The target is small ribosomal subunit protein bS6 from an unclassified member of candidate division Zixibacteria; the sequence may be one domain of it.

Target sequence: MRKYESTYILDPSLEANTIEERITKFNSTIISNGGNIIKLDRWGVRNLAYPIAGKSQGFYVLTLFEGKKETLVELERAYRLDEQVLRHLTIVLEKKQLKVLEKARESAPQA

Starting binder, a 65-residue minibinder: MSDKEIIKAFFEDFSEVFKNYKKIAEKEGFSYEELKFSYNIKGSSEKVQKLLEKEFKELEKELKQ

Predicted complex (target, then binder):
Amino acid sequence: MRKYESTYILDPSLEANTIEERITKFNSTIISNGGNIIKLDRWGVRNLAYPIAGKSQGFYVLTLFEGKKETLVELERAYRLDEQVLRHLTIVLEKKQLKVLEKARESAPQA
Amino acid sequence: MSDKEIIKAFFEDFSEVFKNYKKIAEKEGFSYEELKFSYNIKGSSEKVQKLLEKEFKELEKELKQ
Repeated sequence: MRKYESTYILDPSLEANTIEERITKFNSTIISNGGNIIKLDRWGVRNLAYPIAGKSQGFYVLTLFEGKKETLVELERAYRLDEQVLRHLTIVLEKKQLKVLEKARESAPQA
Repeated sequence: MSDKEIIKAFFEDFSEVFKNYKKIAEKEGFSYEELKFSYNIKGSSEKVQKLLEKEFKELEKELKQ
């Protein structure tokens, strides 16, 4: 299991209820594919440095979730198929604690 | 807008996301050693997608150091 910070940008002209439907859809995609939502942040409308489909703004949603590789694959498919998702970026996070344990084993020649 | 400007704008649009990611990673103790990115610019050309991929590969190298 890995943690992901996934950000997607929606069409800023969407009504609030449509934005919420997209958030629910993508959260359901995560859960249905073995994932678990840790935190969701609605950053809201922000200016874009490069217009997307003639839009100079976008609605940012950030989701921190835990899941499998299949979880991310299906989430990205859902993003790509949705006309309202203008851009997305997902960052895969690796647990530092597992790294520390591996280092301790390697450097524990005192055993 | 040139391909290079499109790439620059992509990183500008996600700059606060990268700052937020760094804060979360440090606070939660996440490792940078297997840091990977998944990304898309809807409607972008294959050339733009390859340039973006190149930039993320460089970023992954920098973050490992």

Everything below about structure or binding was computed from modeled complexes, not measured, so read each effect as a prediction.

## Mutant 1: Ala9Glu/Val17Asn/Phe37Pro/Asn40Tyr

Two of these positions are on the binder's first helix. Ala9 sat against the target's Ala49 and Tyr50, and Val17 against its Thr7 and Trp43. The other two are on the binder's strand. Phe37 covered the target's Leu89 and Ile91, while Asn40 hydrogen-bonded to Arg80, packed on Arg80 and His88, and paired backbone to backbone with His88.

Predicted binding was much weaker, so the starting design remained the best design so far. The model offered no trustworthy placement for the mutant, which leaves no new contacts to read. Proline is a poor fit for a strand, and that may have contributed, but four mutations arrived together and none can be blamed alone.

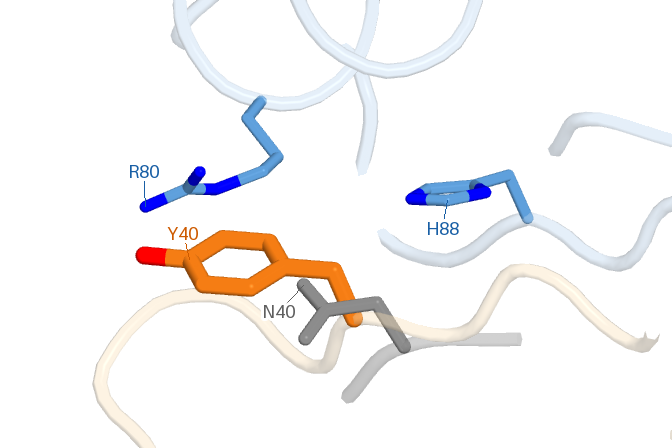
Close-up of Asn40Tyr with the target's Arg80 and His88; the old side chain is gray, the new one orange and the target's residues blue. Only one of the repeated predictions is pictured each time, with dashes for its possible hydrogen bonds; some don't hold up in repeat predictions, and the text doesn't count them.

## Mutant 2: Met1Asn/Ala9Val/Phe14Met/Phe30His

Met1, in the loop at the start of the binder, rested on the target's Tyr50, as did Ala9, which also touched Ala49. Phe14, on the first helix, reached five target residues: Thr7, Ile9, Arg87, His88 and Leu89. Phe30, in the loop before the strand, lay against the target's Lys3, Leu93 and Lys95.

This mutant also came out with much weaker predicted binding and was dropped. Its pose was too uncertain to show what the new side chains did. A plausible reason is the loss of two aromatic rings, at 14 and 30, from largely nonpolar surroundings, though the set doesn't separate them from the other two mutations.

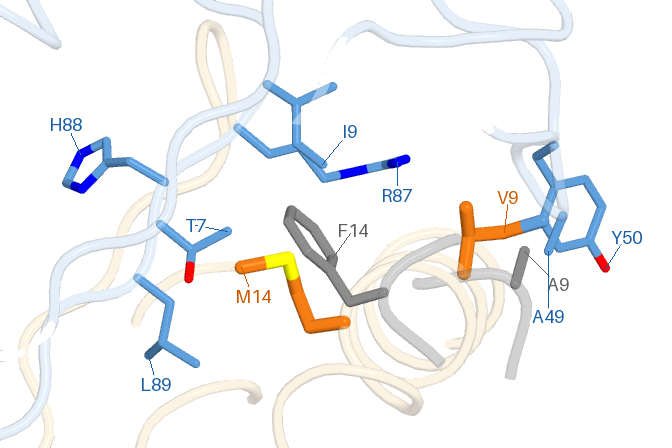
Close-up of Phe14Met and Ala9Val with the target's Thr7, Ile9, Ala49, Tyr50, Arg87, His88 and Leu89.

## Mutant 3: Phe14Val/Glu28Asp

Phe14 was changed again, this time to a smaller, branched side chain. Its old partners were the same five target residues, from Thr7 and Ile9 to Arg87, His88 and Leu89. Glu28, near the end of the first helix, had no lasting contact with the target, and Asp keeps its negative charge.

Predicted binding was weaker, and the best design so far stood. The model didn't settle on a reliable pose. Valine is much smaller than phenylalanine and probably left part of that contact area unfilled; Glu28Asp looks the less likely cause, but it wasn't tested separately.

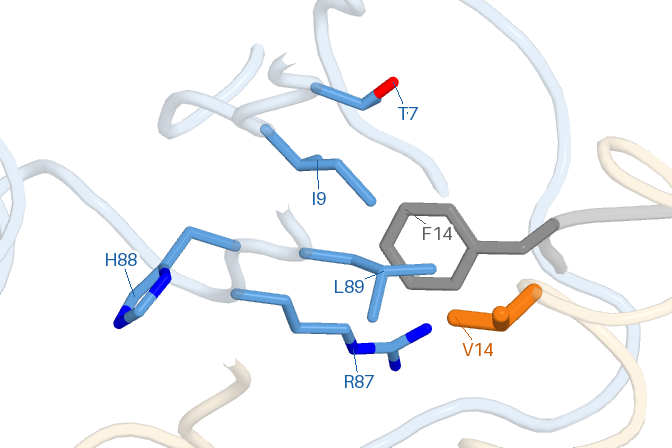
Close-up of Phe14Val with the target's Thr7, Ile9, Arg87, His88 and Leu89.

## Mutant 4: Phe10Gln/Asp13Ile/Gly29Ile

Asp13 was the busiest polar residue on the first helix. It formed a salt bridge with the target's Arg87, its side chain hydrogen-bonded to the backbone of Ala49, its own backbone hydrogen-bonded to Tyr60, and it packed on Leu48. Phe10 made only light contact with the target's Arg87, His88 and Leu89, and Gly29 just grazed Lys95.

The result was much weaker predicted binding, and the mutant was not kept. No dependable interface came out of the modeling. Isoleucine has no charge to offer Arg87, so losing the salt bridge is a reasonable suspect, with the other two mutations as possible accomplices.

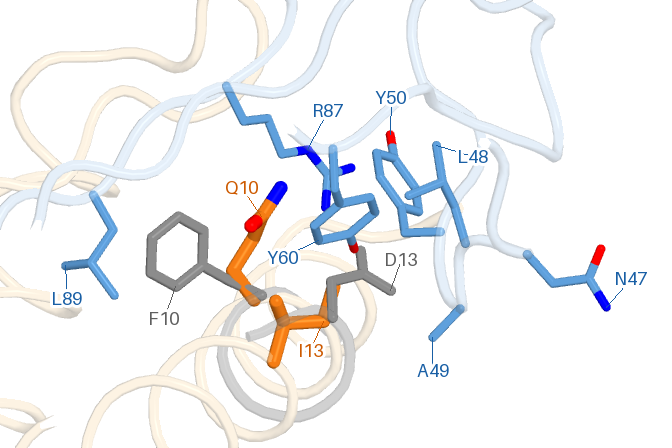
Close-up of Asp13Ile and Phe10Gln, laid onto the earlier design's pose, with the target's Asn47, Leu48, Ala49, Tyr50, Tyr60, Arg87 and Leu89.

## Mutant 5: Phe14Arg/Glu33Ala/Phe56Met

Here Phe14, with its five target neighbors, became a long, positively charged side chain. Phe56, on the binder's second helix, packed on the target's Leu89. Glu33, at the start of the strand, had no steady partner.

Predicted binding was much weaker, and the best design so far was unchanged. The modeled complex was again too unsure to interpret. Arginine at 14 would bring a positive charge close to the target's own Arg87, which likely hurt, though Phe56Met could have added to the damage.

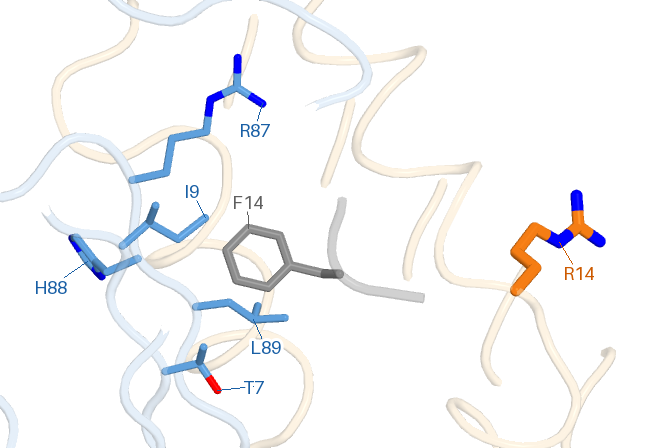
Close-up of Phe14Arg, laid onto the earlier design's pose, with the target's Thr7, Ile9, Arg87, His88 and Leu89.

## Mutant 6: Phe10Lys/Glu34Met

Phe10 brushed the target's Arg87, His88 and Leu89. Glu34, on the strand, sat close to the target's Glu94, two negative charges near each other, so Met would remove a likely repulsion.

Even so, predicted binding was weaker, and neither mutation was carried forward. The model had no firm pose for the pair. One possible reason is that Lys10 put a positive charge near Arg87; whether Glu34Met helped or hurt can't be told from this mutant.

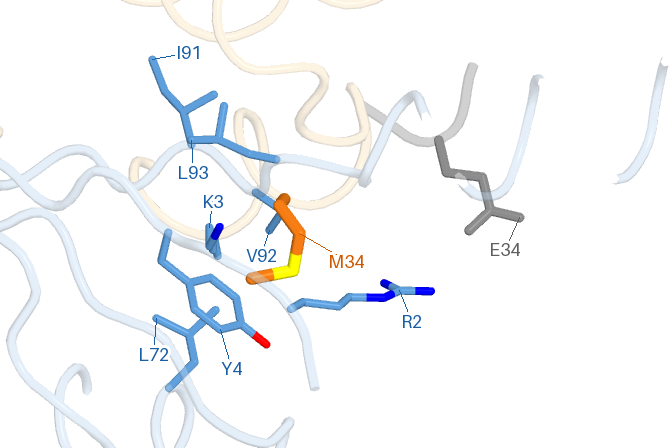
Close-up of Glu34Met, laid onto the earlier design's pose, with the target's Arg2, Lys3, Tyr4, Leu72, Ile91, Val92 and Leu93.

## Mutant 7: Asp13Gly/Ser31Thr/Glu33Asp/Ser38Asn

Asp13 still held its salt bridge to the target's Arg87 and its hydrogen bonds to Ala49 and Tyr60. Ser31 paired backbone to backbone with the target's Glu94. Ser38 hydrogen-bonded to Glu76 and paired through its backbone with Thr90. Glu33 had no lasting contact.

Predicted binding dropped to much weaker, and the mutant was set aside. Its binding mode couldn't be modeled with confidence. Glycine has no side chain to replace Asp13's charge, which fits the result, but Ser38Asn also altered a residue in direct contact, so the cause stays open.

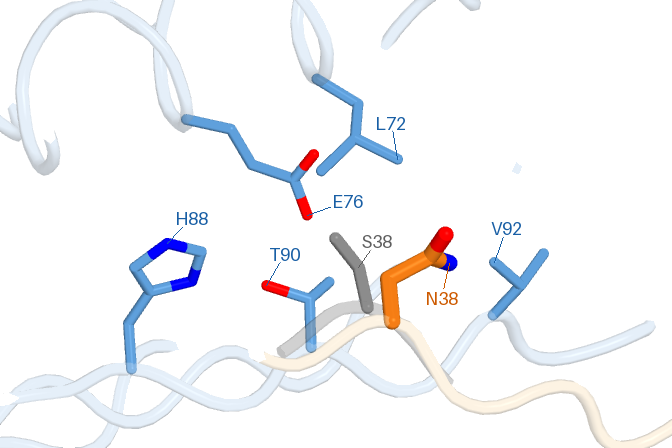
Close-up of Ser38Asn with the target's Leu72, Glu76, His88, Thr90 and Val92.

## Mutant 8: Val17Ile/Asn20Lys/Tyr32Glu

Val17 packed on the target's Thr7 and Trp43. Asn20, one turn further along the helix, hydrogen-bonded to Glu5 and also touched Trp43. Tyr32, in the loop before the strand, had no steady contact.

Predicted binding was stronger, and this mutant became the best design so far. Ile17 kept both of its neighbor's old contacts. Lys20 formed a salt bridge with the target's Glu5 and packed on Leu101, despite lying near the like-charged Arg105. Elsewhere, Tyr21 gained a hydrogen bond to Glu5 and Ile24 reached Gln97 and Val100, while Phe30 let go of Lys3. Glu32 still touched nothing steadily. The opposite charges of Lys20 and Glu5 are the clearest likely gain, though the three mutations weren't separated.

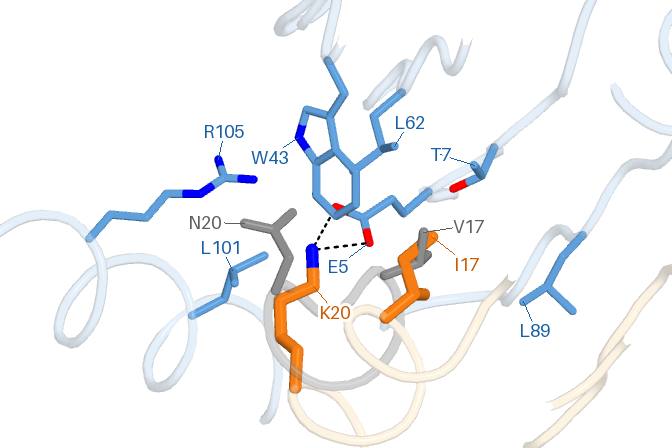
Close-up of Val17Ile and Asn20Lys with the target's Glu5, Thr7, Trp43, Leu62, Leu89, Leu101 and Arg105.

## Mutant 9: Tyr39Phe/Asn40Tyr

Both mutations are on the strand. Tyr39 made slight contact with the target's Arg80, His88 and Leu89. Asn40 had its hydrogen bond to Arg80, its packing on Arg80 and His88, and its backbone pairing with His88.

Predicted binding was weaker, so the design from mutant 8 stayed in place. Tyr40 kept the packing and the backbone pairing but lost the hydrogen bond to Arg80, and Phe39 no longer touched Arg80. Contacts from Ile24, Glu28 and Gly29 to the target's Gln97 disappeared, while Tyr21 gained packing on Leu93, Lys36 on Val92 and Lys42 on Glu83. With gains and losses both present, the contacts don't single out a cause.

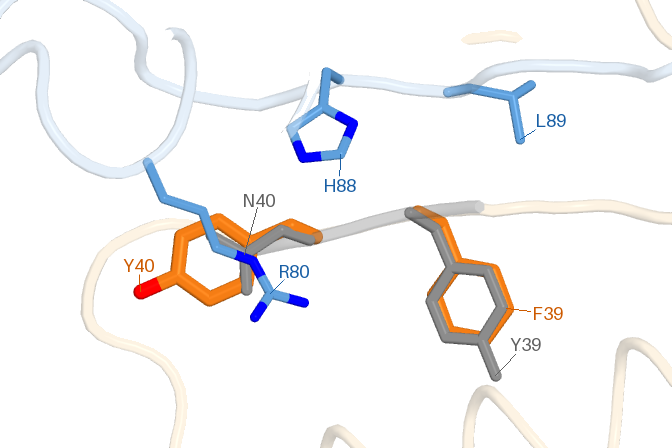
Close-up of Asn40Tyr and Tyr39Phe with the target's Arg80, His88 and Leu89.

## Mutant 10: Tyr39Phe/Asn40Tyr/Ile41Leu

The same pair returned with a third strand mutation. Ile41 had only brushed the target's Leu86 and Arg87; leucine is the same size but differently branched. Tyr39 and Asn40 started from the contacts described for mutant 9.

Again the prediction was weaker binding, and the best design so far held. Leu41 packed on the target's Tyr50 and Arg87, Phe39 settled on Leu89, and Tyr40 again lacked the hydrogen bond to Arg80. Glu34 gained a salt bridge with Lys96, and the Lys42 side chain a hydrogen bond to the backbone of Glu83. Against that, Phe30 lost its packing on Ile91 and Leu93, a nonpolar loss that may have outweighed the gains.

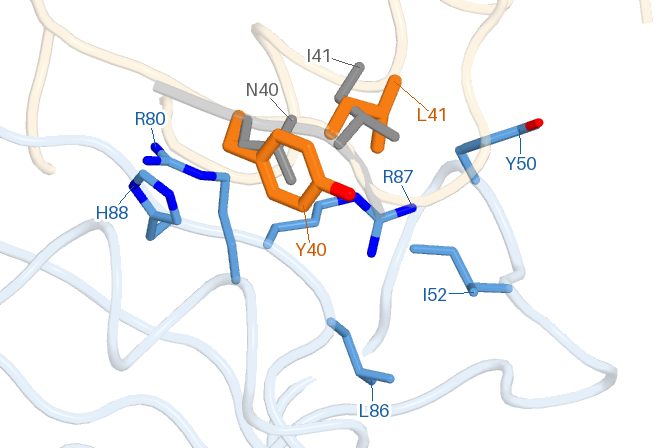
Close-up of Asn40Tyr and Ile41Leu with the target's Tyr50, Ile52, Arg80, Leu86, Arg87 and His88.

## Mutant 11: Phe14Val/Lys27Phe/Phe37Ser

Phe14Val came back in new company. Phe14 still covered Thr7, Ile9, Arg87, His88 and Leu89 on the target. Lys27, late in the first helix, packed on the target's Val100, and Phe37 on its Leu89 and Ile91.

Predicted binding was much weaker, and all three mutations were discarded. No pose was reliable enough to describe. Two large aromatic side chains were cut down at once, one of them to a small polar serine facing nonpolar residues, and that loss of nonpolar contact is the likely reason.

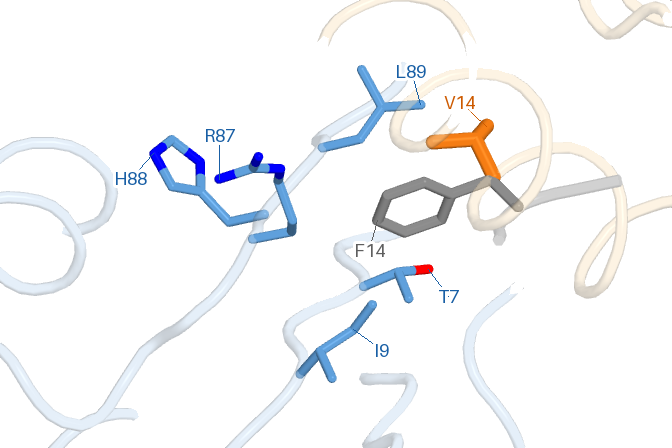
Close-up of Phe14Val with the target's Thr7, Ile9, Arg87, His88 and Leu89.

## Mutant 12: Asn40Tyr/Gln49Phe

Asn40 was changed without Tyr39 this time, from the same contacts with the target's Arg80 and His88. Gln49, on the second helix, didn't touch the target.

The mutant had weaker predicted binding and went no further. Tyr40 behaved as before, holding its packing and backbone pairing without the hydrogen bond to Arg80. Phe49 made no steady contact. Phe30 lost Ile91 and Leu93, the backbone of Glu28 lost Gln97, and Lys36 ended up near the like-charged Arg2, while Tyr21 gained Leu93. The reduced packing by Phe30 may explain the drop.

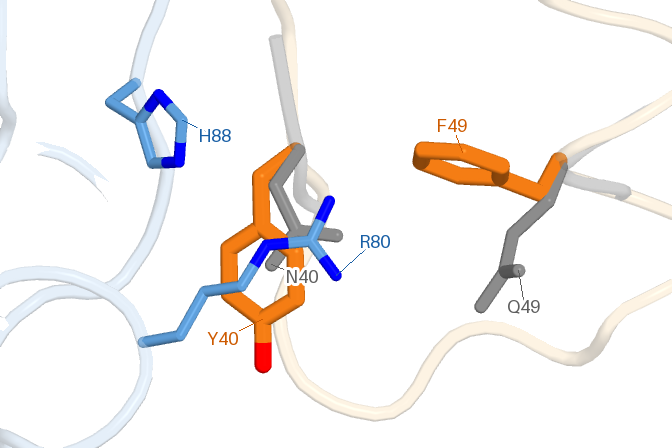
Close-up of Asn40Tyr and Gln49Phe with the target's Arg80 and His88.

## Mutant 13: Ile7Val/Tyr39Phe/Asn40Tyr/Lys64Asn

The Tyr39Phe/Asn40Tyr pair appeared once more, alongside two mutations at positions with no steady target contact: Ile7 on the first helix and Lys64 near the end of the second.

This time predicted binding was stronger, and the mutant became the best design so far. Tyr40 showed the same pattern, with packing and backbone pairing kept and the Arg80 hydrogen bond gone. Phe39 still touched its neighbors only lightly. Ile17 gained packing on the target's Ile91, Glu32 a backbone pairing with Lys96, and Glu33 contact with Glu94, while Ile24 lost Gln97, Val100 and Leu101. Val7 and Asn64 touched nothing steadily, so the contacts don't explain why the pair fared better in this setting.

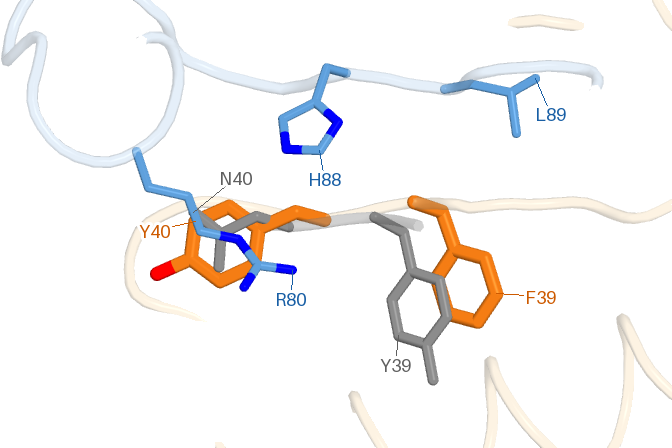
Close-up of Asn40Tyr and Tyr39Phe with the target's Arg80, His88 and Leu89.

## Mutant 14: Phe14Tyr/Tyr21Arg/Glu34Asp/Lys36Met

Phe14 kept its five target neighbors. Tyr21 hydrogen-bonded to the target's Glu5 and packed on Glu5 and Ile91. Glu34 paired through its backbone with Glu94 and packed on Lys96. Lys36 paired through its backbone with Val92 and formed a salt bridge with Glu94.

Predicted binding was much weaker, and the mutant was rejected. The model couldn't place it convincingly. Methionine can't replace the charge that Lys36 offered Glu94, which may be part of the story, but four contact residues changed at once.

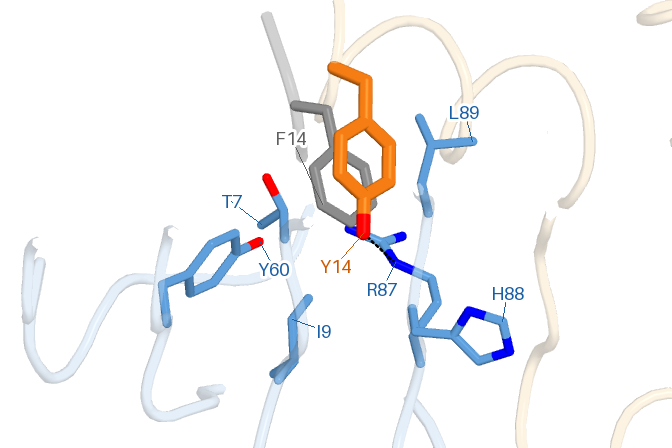
Close-up of Phe14Tyr with the target's Thr7, Ile9, Tyr60, Arg87, His88 and Leu89.

## Mutant 15: Ile41Leu/Phe56Leu

Ile41 made light contact with the target's Leu86 and Arg87. Phe56, on the second helix, packed on Leu89.

Predicted binding was much stronger, and both mutations were carried forward in a new best design so far. Leu41 packed on Arg87, while Leu56 no longer touched the target steadily. Ile17 moved from Thr7 to Leu89, and the Lys42 side chain swapped the backbone of Arg80 for that of Glu83. Phe10 lost Arg87. Better nonpolar packing around Leu89 may have helped, but these modest changes don't account for the size of the gain.

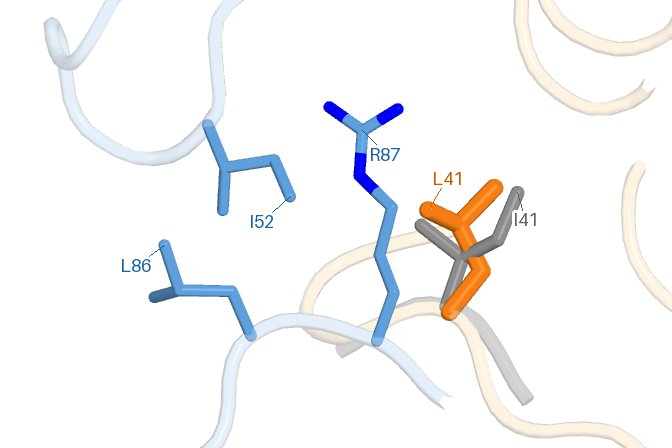
Close-up of Ile41Leu with the target's Ile52, Leu86 and Arg87.

## Mutant 16: Asp13Tyr/Tyr21Asn

Asp13 still had its salt bridge to the target's Arg87, its hydrogen bonds to Ala49 and Tyr60, and its packing on Leu48. Tyr21 hydrogen-bonded to Glu5 and packed on Glu5 and Ile91.

Predicted binding was much weaker, and the design from mutant 15 was retained. The pose was not dependable. Tyrosine lacks the negative charge that paired with Arg87, a likely problem, though the loss of Tyr21's ring could matter as well.

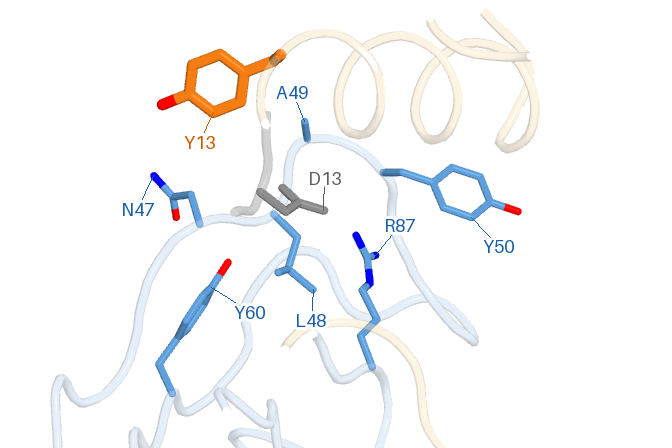
Close-up of Asp13Tyr, laid onto the earlier design's pose, with the target's Asn47, Leu48, Ala49, Tyr50, Tyr60 and Arg87.

## The final design

The overall best was mutant 15, with much stronger predicted binding than the starting design.

Final binder sequence: MSDKEIVKAFFEDFSEIFKKYKKIAEKEGFSEEELKFSFYLKGSSEKVQKLLEKELKELEKELNQ

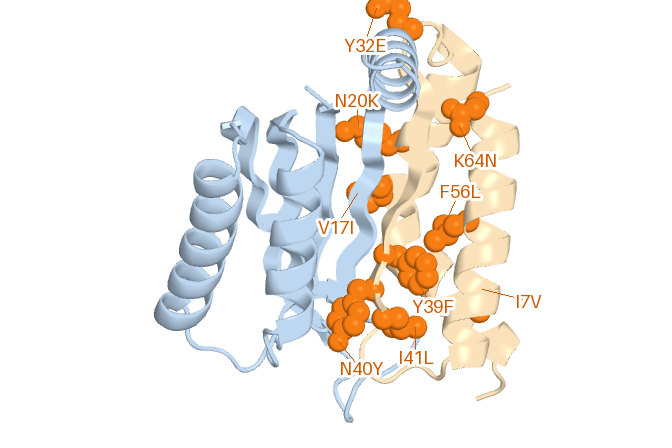
The whole final complex, with the target in pale blue, the binder in pale orange and the side chains that differ from the start as orange spheres.

## What this target wants from a binder

The predictions favor a first helix with a nonpolar face and a few well-placed charges. Position 14 wants phenylalanine against Thr7, Ile9, Arg87, His88 and Leu89; Met, Val, Arg and Tyr all appeared only in weaker mutants, always with other mutations. Position 13 wants aspartate for Arg87, since Ile, Gly and Tyr fared badly under the same caveat. Isoleucine at 17 and lysine at 20, facing Glu5, came in together with a gain. Tyrosine at 21 is worth keeping, as Arg and Asn both accompanied large losses.

On the strand, the backbone pairing with the target's edge, from Leu86 to Lys96, is worth protecting. Phenylalanine at 37 suits Leu89 and Ile91, and Pro and Ser there went with much weaker predictions. Lysine at 36 can pair with Glu94. Tyrosine at 40 and leucine at 41 depend on context, since each appeared in both weaker and stronger mutants.

The things to avoid are extra positive charge near Arg87, small or polar replacements for the aromatic residues facing Leu89 and Ile91, and changing several contact residues at once.